The starting design is a 63-residue minibinder that lays a β-sheet against cytidine deaminase from Rhodococcus sp. KBW08. All structures here are computed, as is every verdict on whether a change helps or harms binding; nothing is measured.

Target: MNEGTASAAPVAAGAPSSVLPPPNTGPLDAETIIATATAYLNPEKMGTRKSGQVAAAIVTDRGDLFGGVCIDVPCSMGYCAEAGAIGAMLVAKQSQIAQVVAVIVDESGIVSVLPPCGRCREFMYQVNDKNLAAQVFLGLDSVTTLDELLPARWN

Starting design: MRLKEIEQITIMRDKDDNLALIITALMVDDNGNRWEWPILIVFDKDTGEILKLRARPIRQLPQ

Predicted structure:
């Protein structure tokens, strides 16, 4: 049984939480994937946990959309937004990324595209070696491939 | 075809620190089909001049 109706996670719920991505029939342009990732932003602080200042959107090779947000907690247990989106994708039994973007928002509500950190670049590659062909958006007019971001790979 | 609502306005800075707006409009046709219309406007950070205005073709959303 899926979550059906839950709220903040990227798993569909009935009415209360439509966290599953909407159906997507093709690759998104930069404006759209950036706006989609922006919709996942949810800056929140609760005690020592900070989350949601960075969000990511992944479109898979099947055209499905998954989102994630950053989680920043003590003891180095935090994760990048891309990791959350990858987890949701894997739950849906998919592993091939066609497009990915991450965005960050400041206190004034202004958004910027955030390139993936080295850990997230390696993470996407280790999930599926076909992800070297994934489009990684660096801005409105800037897109590259994961392959270009990982030119000297461990394996 | 009519504008139903503005779903989202994204205010962002591009790589050159220019201010950009992404306006995501929801359109509905006479048959009730939903369409997305993304519009991008980029302003020069120093002068406020419009550097770019780009309206993507309207895209039908799944029902």

The binder's first strand pairs with a target strand through backbone hydrogen bonding between binder I11 and target V111. Binder Q8, T10, M12, I22 and L40 rest on a surface made of the target's helix (E31, I34, A35, T38, A39), V111 and L140. Binder K52, R54 and R56 form salt bridges with target D141, E31 and D29, respectively. Below, mutated residues always belong to the binder, and the residues they touch belong to the target.

Q: Take M12->S, I22->M and E36->Q. M12 packs on I34, V111 and L140, I22 lies against E31 and I34, and E36 has no steady contact. Is the predicted effect on binding a gain, a loss or neutral?

A: A large loss, and the mutant cannot be placed reliably on the target. Small, polar serine probably leaves a hydrophobic site unfilled, though the other mutations may contribute.

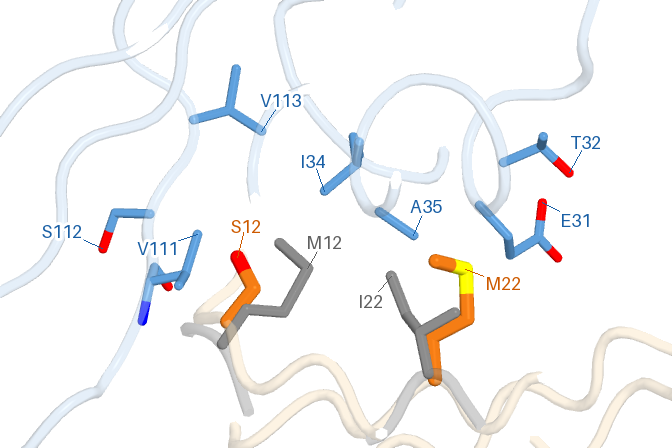
M12->S and I22->M overlaid on the earlier pose near target E31, I34 and V111, with old side chains gray, new ones orange and target residues blue. Each close-up shows one of several predicted models, with close polar atoms joined by dashes; the text counts only contacts that most of the models share.

Q: On the first strand, T10 touches T38 and V111. Is the T10->I mutant predicted to be the better binder?

A: Yes, and it becomes the current lead. Isoleucine keeps those contacts and reaches A35. Like threonine, it is β-branched and suits a strand, but its larger, nonpolar side chain probably fits this patch better. The pose shifts, letting binder D14 hydrogen-bond to the backbone of target L140.

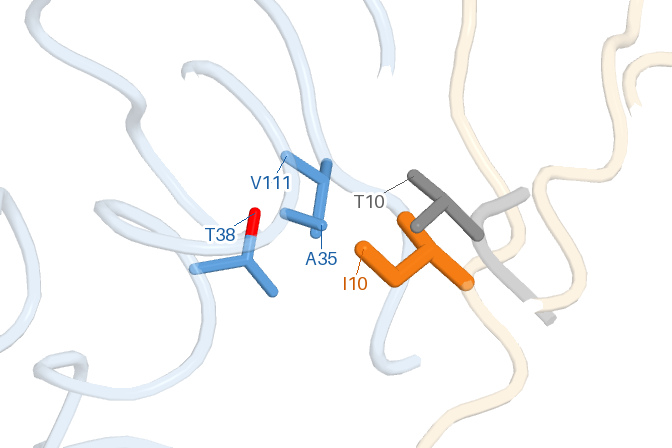
T10->I beside target A35, T38 and V111.

Q: I11 pairs with the V111 backbone, while I22 and P38 both touch E31. Do I11->M, I22->V and P38->R improve the modelled fit?

A: No, predicted binding worsens. M11 preserves the pairing, V22 meets L140, and R38 adds a salt bridge to E31 and a hydrogen bond to T32. But the pose moves, and binder D14 loses its hold on target L140, which may offset the new bonds.

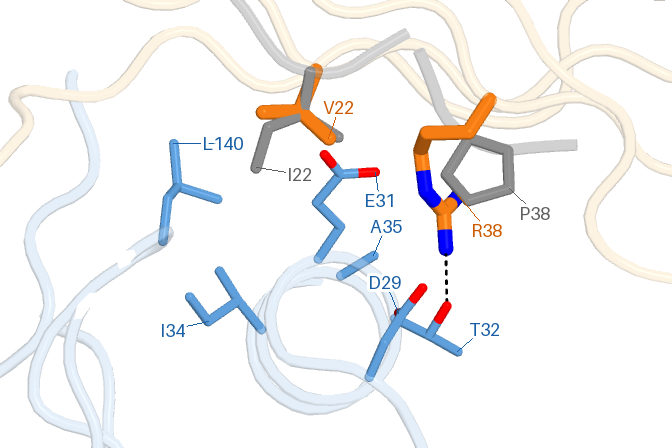
P38->R and I22->V with target E31, T32 and L140.

Q: E7, on the first strand, makes no steady contact. Would you label E7->W a predicted gain, loss or neutral change?

A: A loss. Tryptophan finds no lasting partner either, and in the shifted pose binder R54 loses its salt bridge to target D141. Any effect is probably indirect.

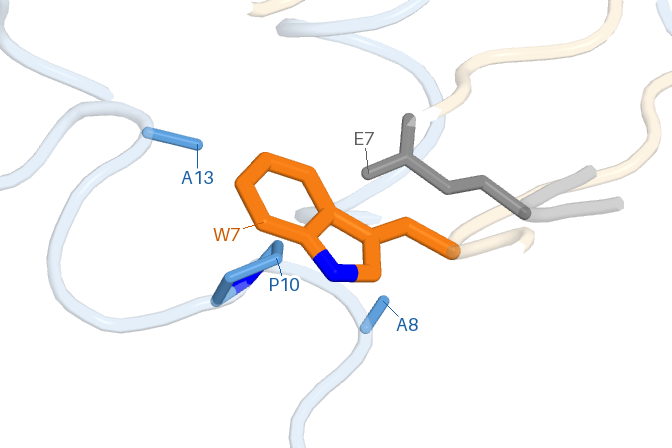
E7->W with target A8, P10 and A13.

Q: K15, in a loop, touches and hydrogen-bonds to S142, and I22 rests on E31. Are K15->E and I22->V predicted to make a better binder?

A: Yes, and both pass into the current lead. V22 still touches E31. E15 settles along G139 to S142, hydrogen-bonding to the backbone of L140, D141 and S142, while binder D14 lets go of L140. A carboxylate can accept bonds from backbone NH groups, which may outweigh the like charge of nearby D141. Neither mutation is tested alone, so the credit is uncertain.

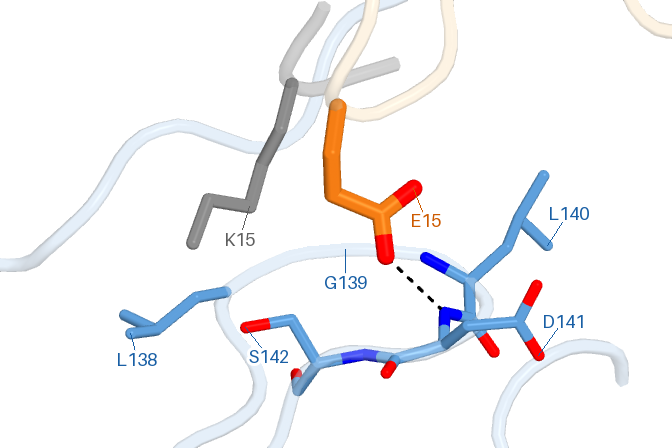
K15->E beside target G139, L140, D141 and S142.

Q: R13 now pairs with the V111 backbone, and W37, on the third strand, has no steady contact. Do R13->K and W37->Y improve the computed complementarity?

A: No, predicted binding worsens. The pose shifts, but K13 keeps the pairing and adds contact with I110, while Y37 stays off the interface. The contacts do not explain this loss.

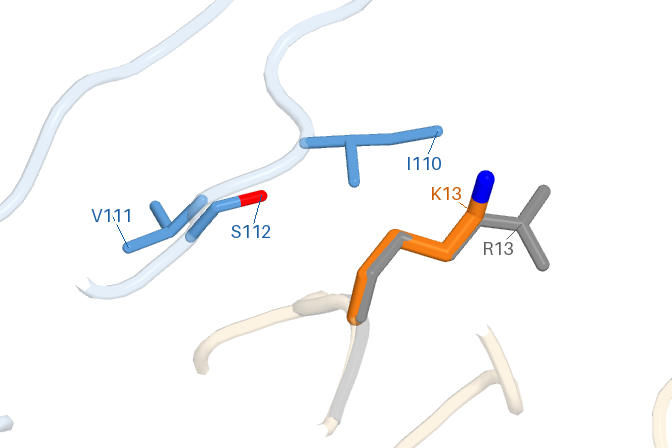
R13->K near target I110, V111 and S112, with the old binder overlaid on the new pose.

Q: Combine E7->W with P38->R. E7 has no lasting contact, and P38 only grazes D29, E31 and T32. Is that a predicted gain, a loss or neutral?

A: A loss. W7 gains no steady partner, while R38 packs on E31 and T32 and hydrogen-bonds to T32. As the pose shifts, binder L40 and R54 lose their contacts with target L140, which may cost more than the new ones supply.

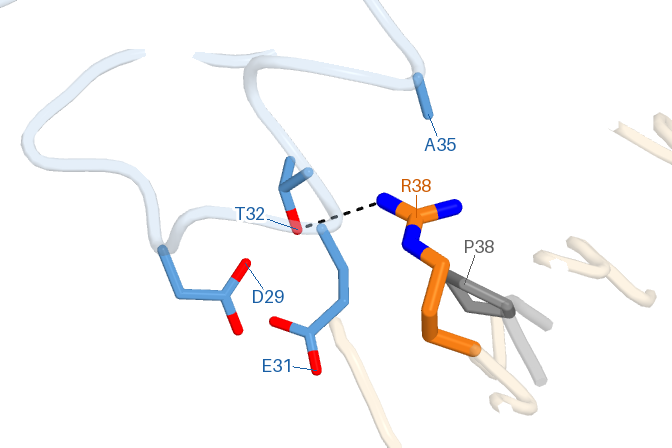
P38->R beside target D29, E31 and T32.

Q: M12 sits against I34, V111 and L140, and the loop residue P62 touches P23. Is a mutant with M12->W and P62->Y predicted to bind better?

A: No, far worse, and no dependable pose emerges. Rigid tryptophan may be too bulky for a site that flexible methionine fills, although Y62 could share the blame.

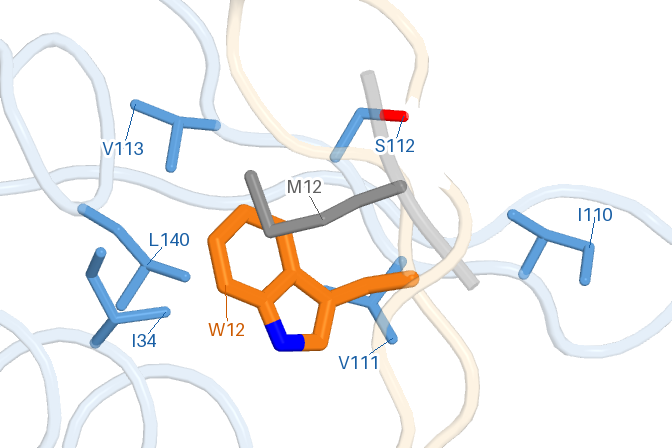
M12->W among target I34, V111 and L140.

Q: E7 still lacks a steady contact in the current lead. Does E7->W alone improve the modelled fit on this background?

A: No, predicted binding worsens greatly. W7 again has no stable partner. In the altered pose, binder R56 loses its salt bridge to target E31, and binder R54 its hydrogen bond to target L140. Why this position moves the pose is unclear.

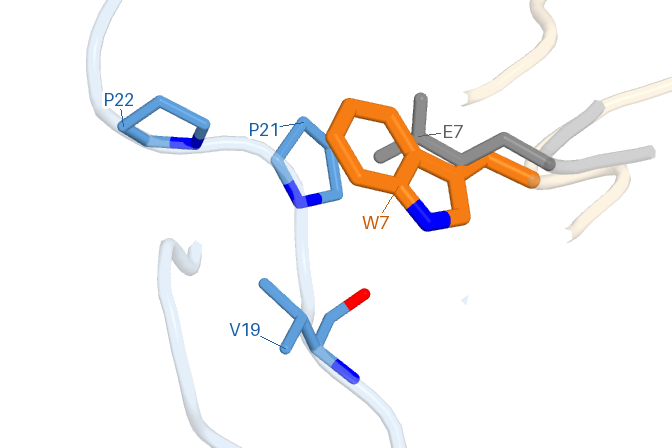
E7->W near target V19, P21 and P22, with the old binder overlaid on the new pose.

Q: The loop residue R56 lies against D29 and E31 and forms a salt bridge with E31, while P62 touches P23. Are R56->K and P62->I a predicted gain, loss or neutral change?

A: A large loss. K56 keeps arginine's contacts, but I62 leaves P23, and binder R54 loses its bond to the backbone of target L140. Keeping the charge is not enough here, though either mutation could be responsible.

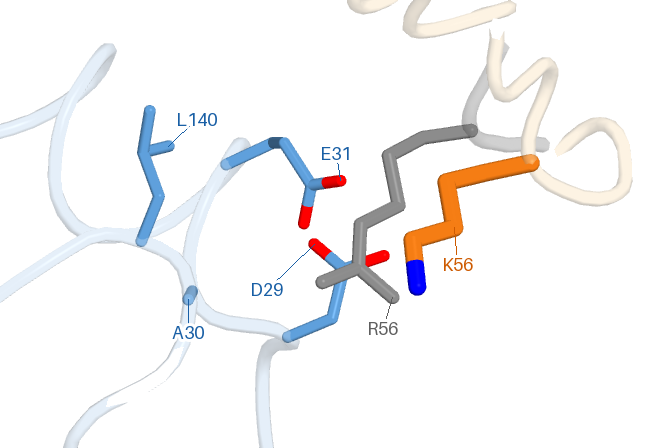
R56->K beside target D29 and E31.

Q: A20, on the second strand, just brushes L140, and R56 pairs with E31. Are A20->F and R56->W predicted to give the better binder?

A: No, a far worse one, with no reliable placement. Phenylalanine may crowd L140, and tryptophan cannot supply a positive charge beside the acidic D29 and E31.

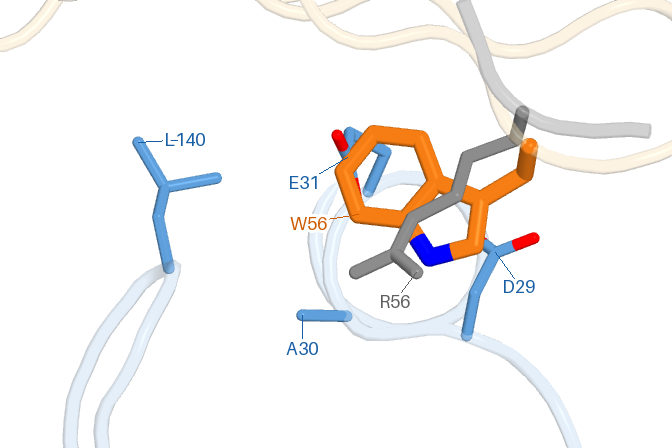
R56->W overlaid on the earlier pose near target D29 and E31.

Q: E15 bonds to the backbone from L140 to S142, and R56 holds E31. Do E15->F and R56->W improve the computed complementarity?

A: No, predicted binding falls sharply, and again the pose is unresolved. Phenylalanine's side chain cannot make glutamate's hydrogen bonds and tryptophan cannot form a salt bridge, so the mutant probably gives up both polar anchors.

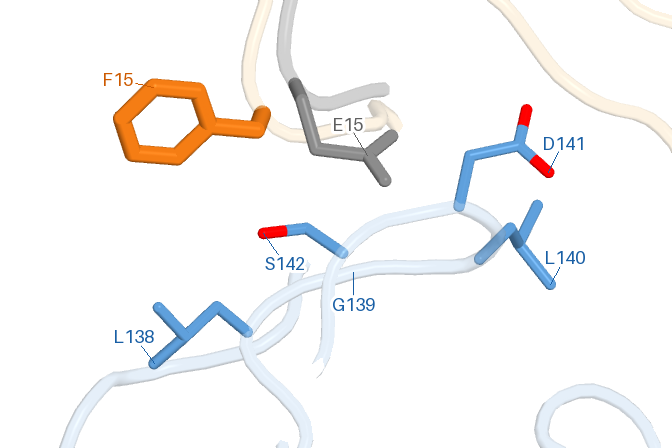
E15->F beside target G139, L140, D141 and S142.

Q: R13 pairs with the V111 backbone, and R56 lies against D29 and E31. How would you label R13->F with R56->H: predicted gain, loss or neutral?

A: A large loss. F13 touches I110 but loses the pairing. H56 hydrogen-bonds to D29 but makes no salt bridge with E31, as fits a shorter, mostly uncharged side chain. Binder R54 also releases target L140 and D141, so the shift seems to loosen several anchors together.

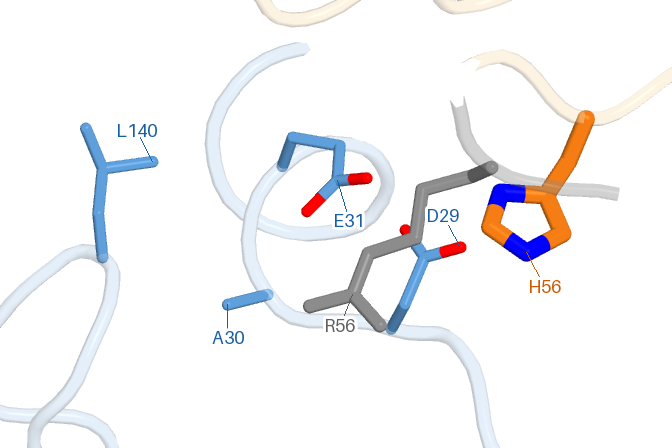
R56->H beside target D29 and E31.

Q: R13 pairs with V111, E15 grips the L140 to S142 backbone, and V22 touches E31. Is the mutant with R13->L, E15->K and V22->I predicted to bind better?

A: No, far worse. I22 adds contact with I34, but L13 only skims V111 and K15 has no steady partner. Although D141 is acidic, lysine cannot accept hydrogen bonds from the backbone there. The lost strand pairing may matter as well.

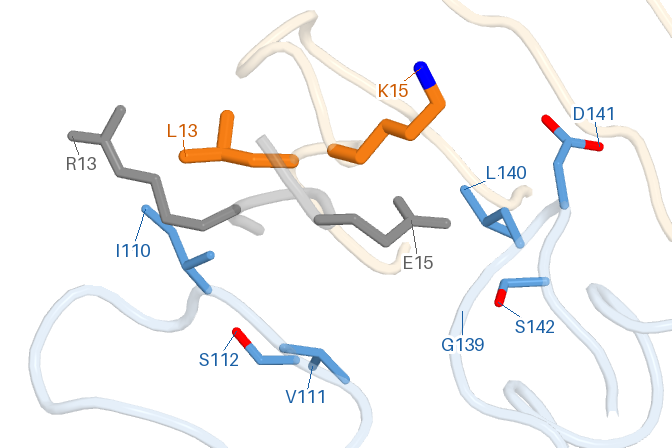
E15->K and R13->L with target V111, L140, D141 and S142.

Q: P38, on the third strand, lightly touches D29, E31 and T32. Does P38->F improve the modelled fit?

A: No, predicted binding worsens greatly. F38 packs on E31, but the pose moves: binder V22 leaves target E31, and binder L40 and R54 lose target L140. Arginine here accompanied the same lost contacts on this lead, suggesting that a large side chain pushes the sheet out of position.

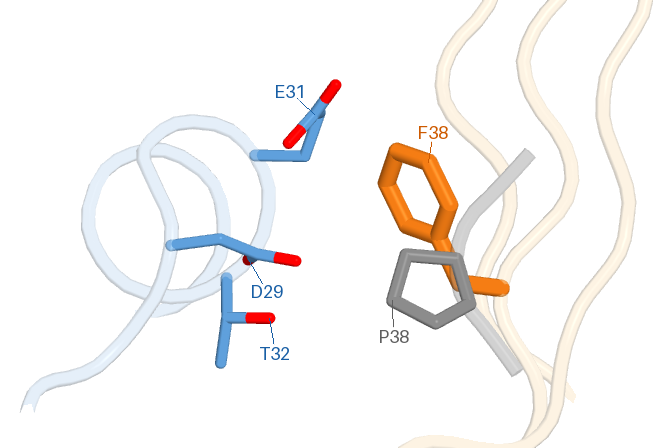
P38->F beside target D29, E31 and T32.

Q: Q8 hydrogen-bonds to the A35 backbone, T24 on the second strand grazes A35, and L40 on the third touches E31 and L140. Are Q8->M, T24->I and L40->M a predicted gain, loss or neutral change?

A: A gain, and all three join the current lead. M8 gives up the hydrogen bond and packs on A35, T38 and A39. I24 rests on A35, and M40 keeps leucine's contacts. Covering the helix's small side chains with nonpolar ones probably helps, though no mutation can be singled out.

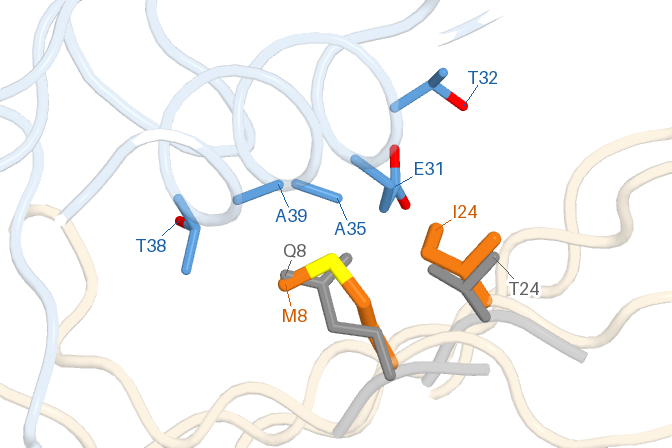
Q8->M and T24->I against target A35, T38 and A39.

This mutant is the best overall and is predicted to bind far better than the start, with a confidently modelled interface. It carries Q8->M, T10->I, K15->E, I22->V, T24->I and L40->M.

Final design: MRLKEIEMIIIMRDEDDNLALVIIALMVDDNGNRWEWPIMIVFDKDTGEILKLRARPIRQLPQ

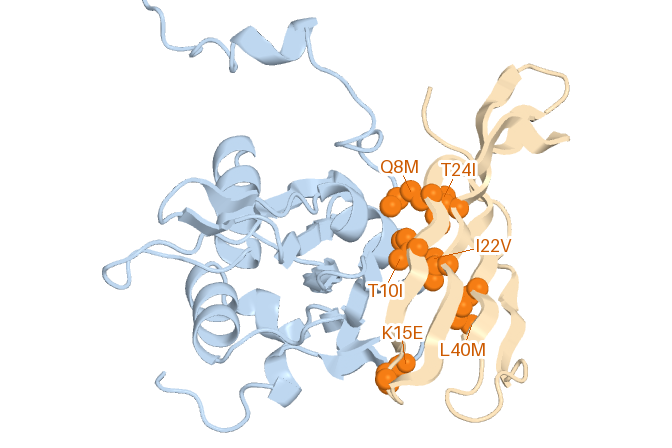
The final complex, with the target pale blue, the binder pale orange and side chains that differ from the start as orange spheres.

The predictions favor a binder that pairs with the backbone of target V111, through binder positions 11 and 13, and covers the neighboring surface with medium-sized nonpolar side chains. Binder M8, I10 and I24 cover the target's helix around A35, while M12, V22 and M40 meet target L140 and its surroundings. Of the gains, only isoleucine at 10 is shown on its own.

Around that core, they favor a hydrogen-bond acceptor, glutamate, at binder position 15 for the target's L140 to S142 backbone, and the positive binder residues K52, R54 and R56 facing target D141, E31 and D29. The bond from binder R54 to the target's L140 backbone disappears in many losing mutants and looks worth preserving.

They disfavor tryptophan at binder position 7 and bulky replacements for P38. Replacing binder M12, R13 or R56 also accompanies predicted losses, though always alongside other mutations. In these models, a new contact is seldom worth a shift that undoes the existing anchors.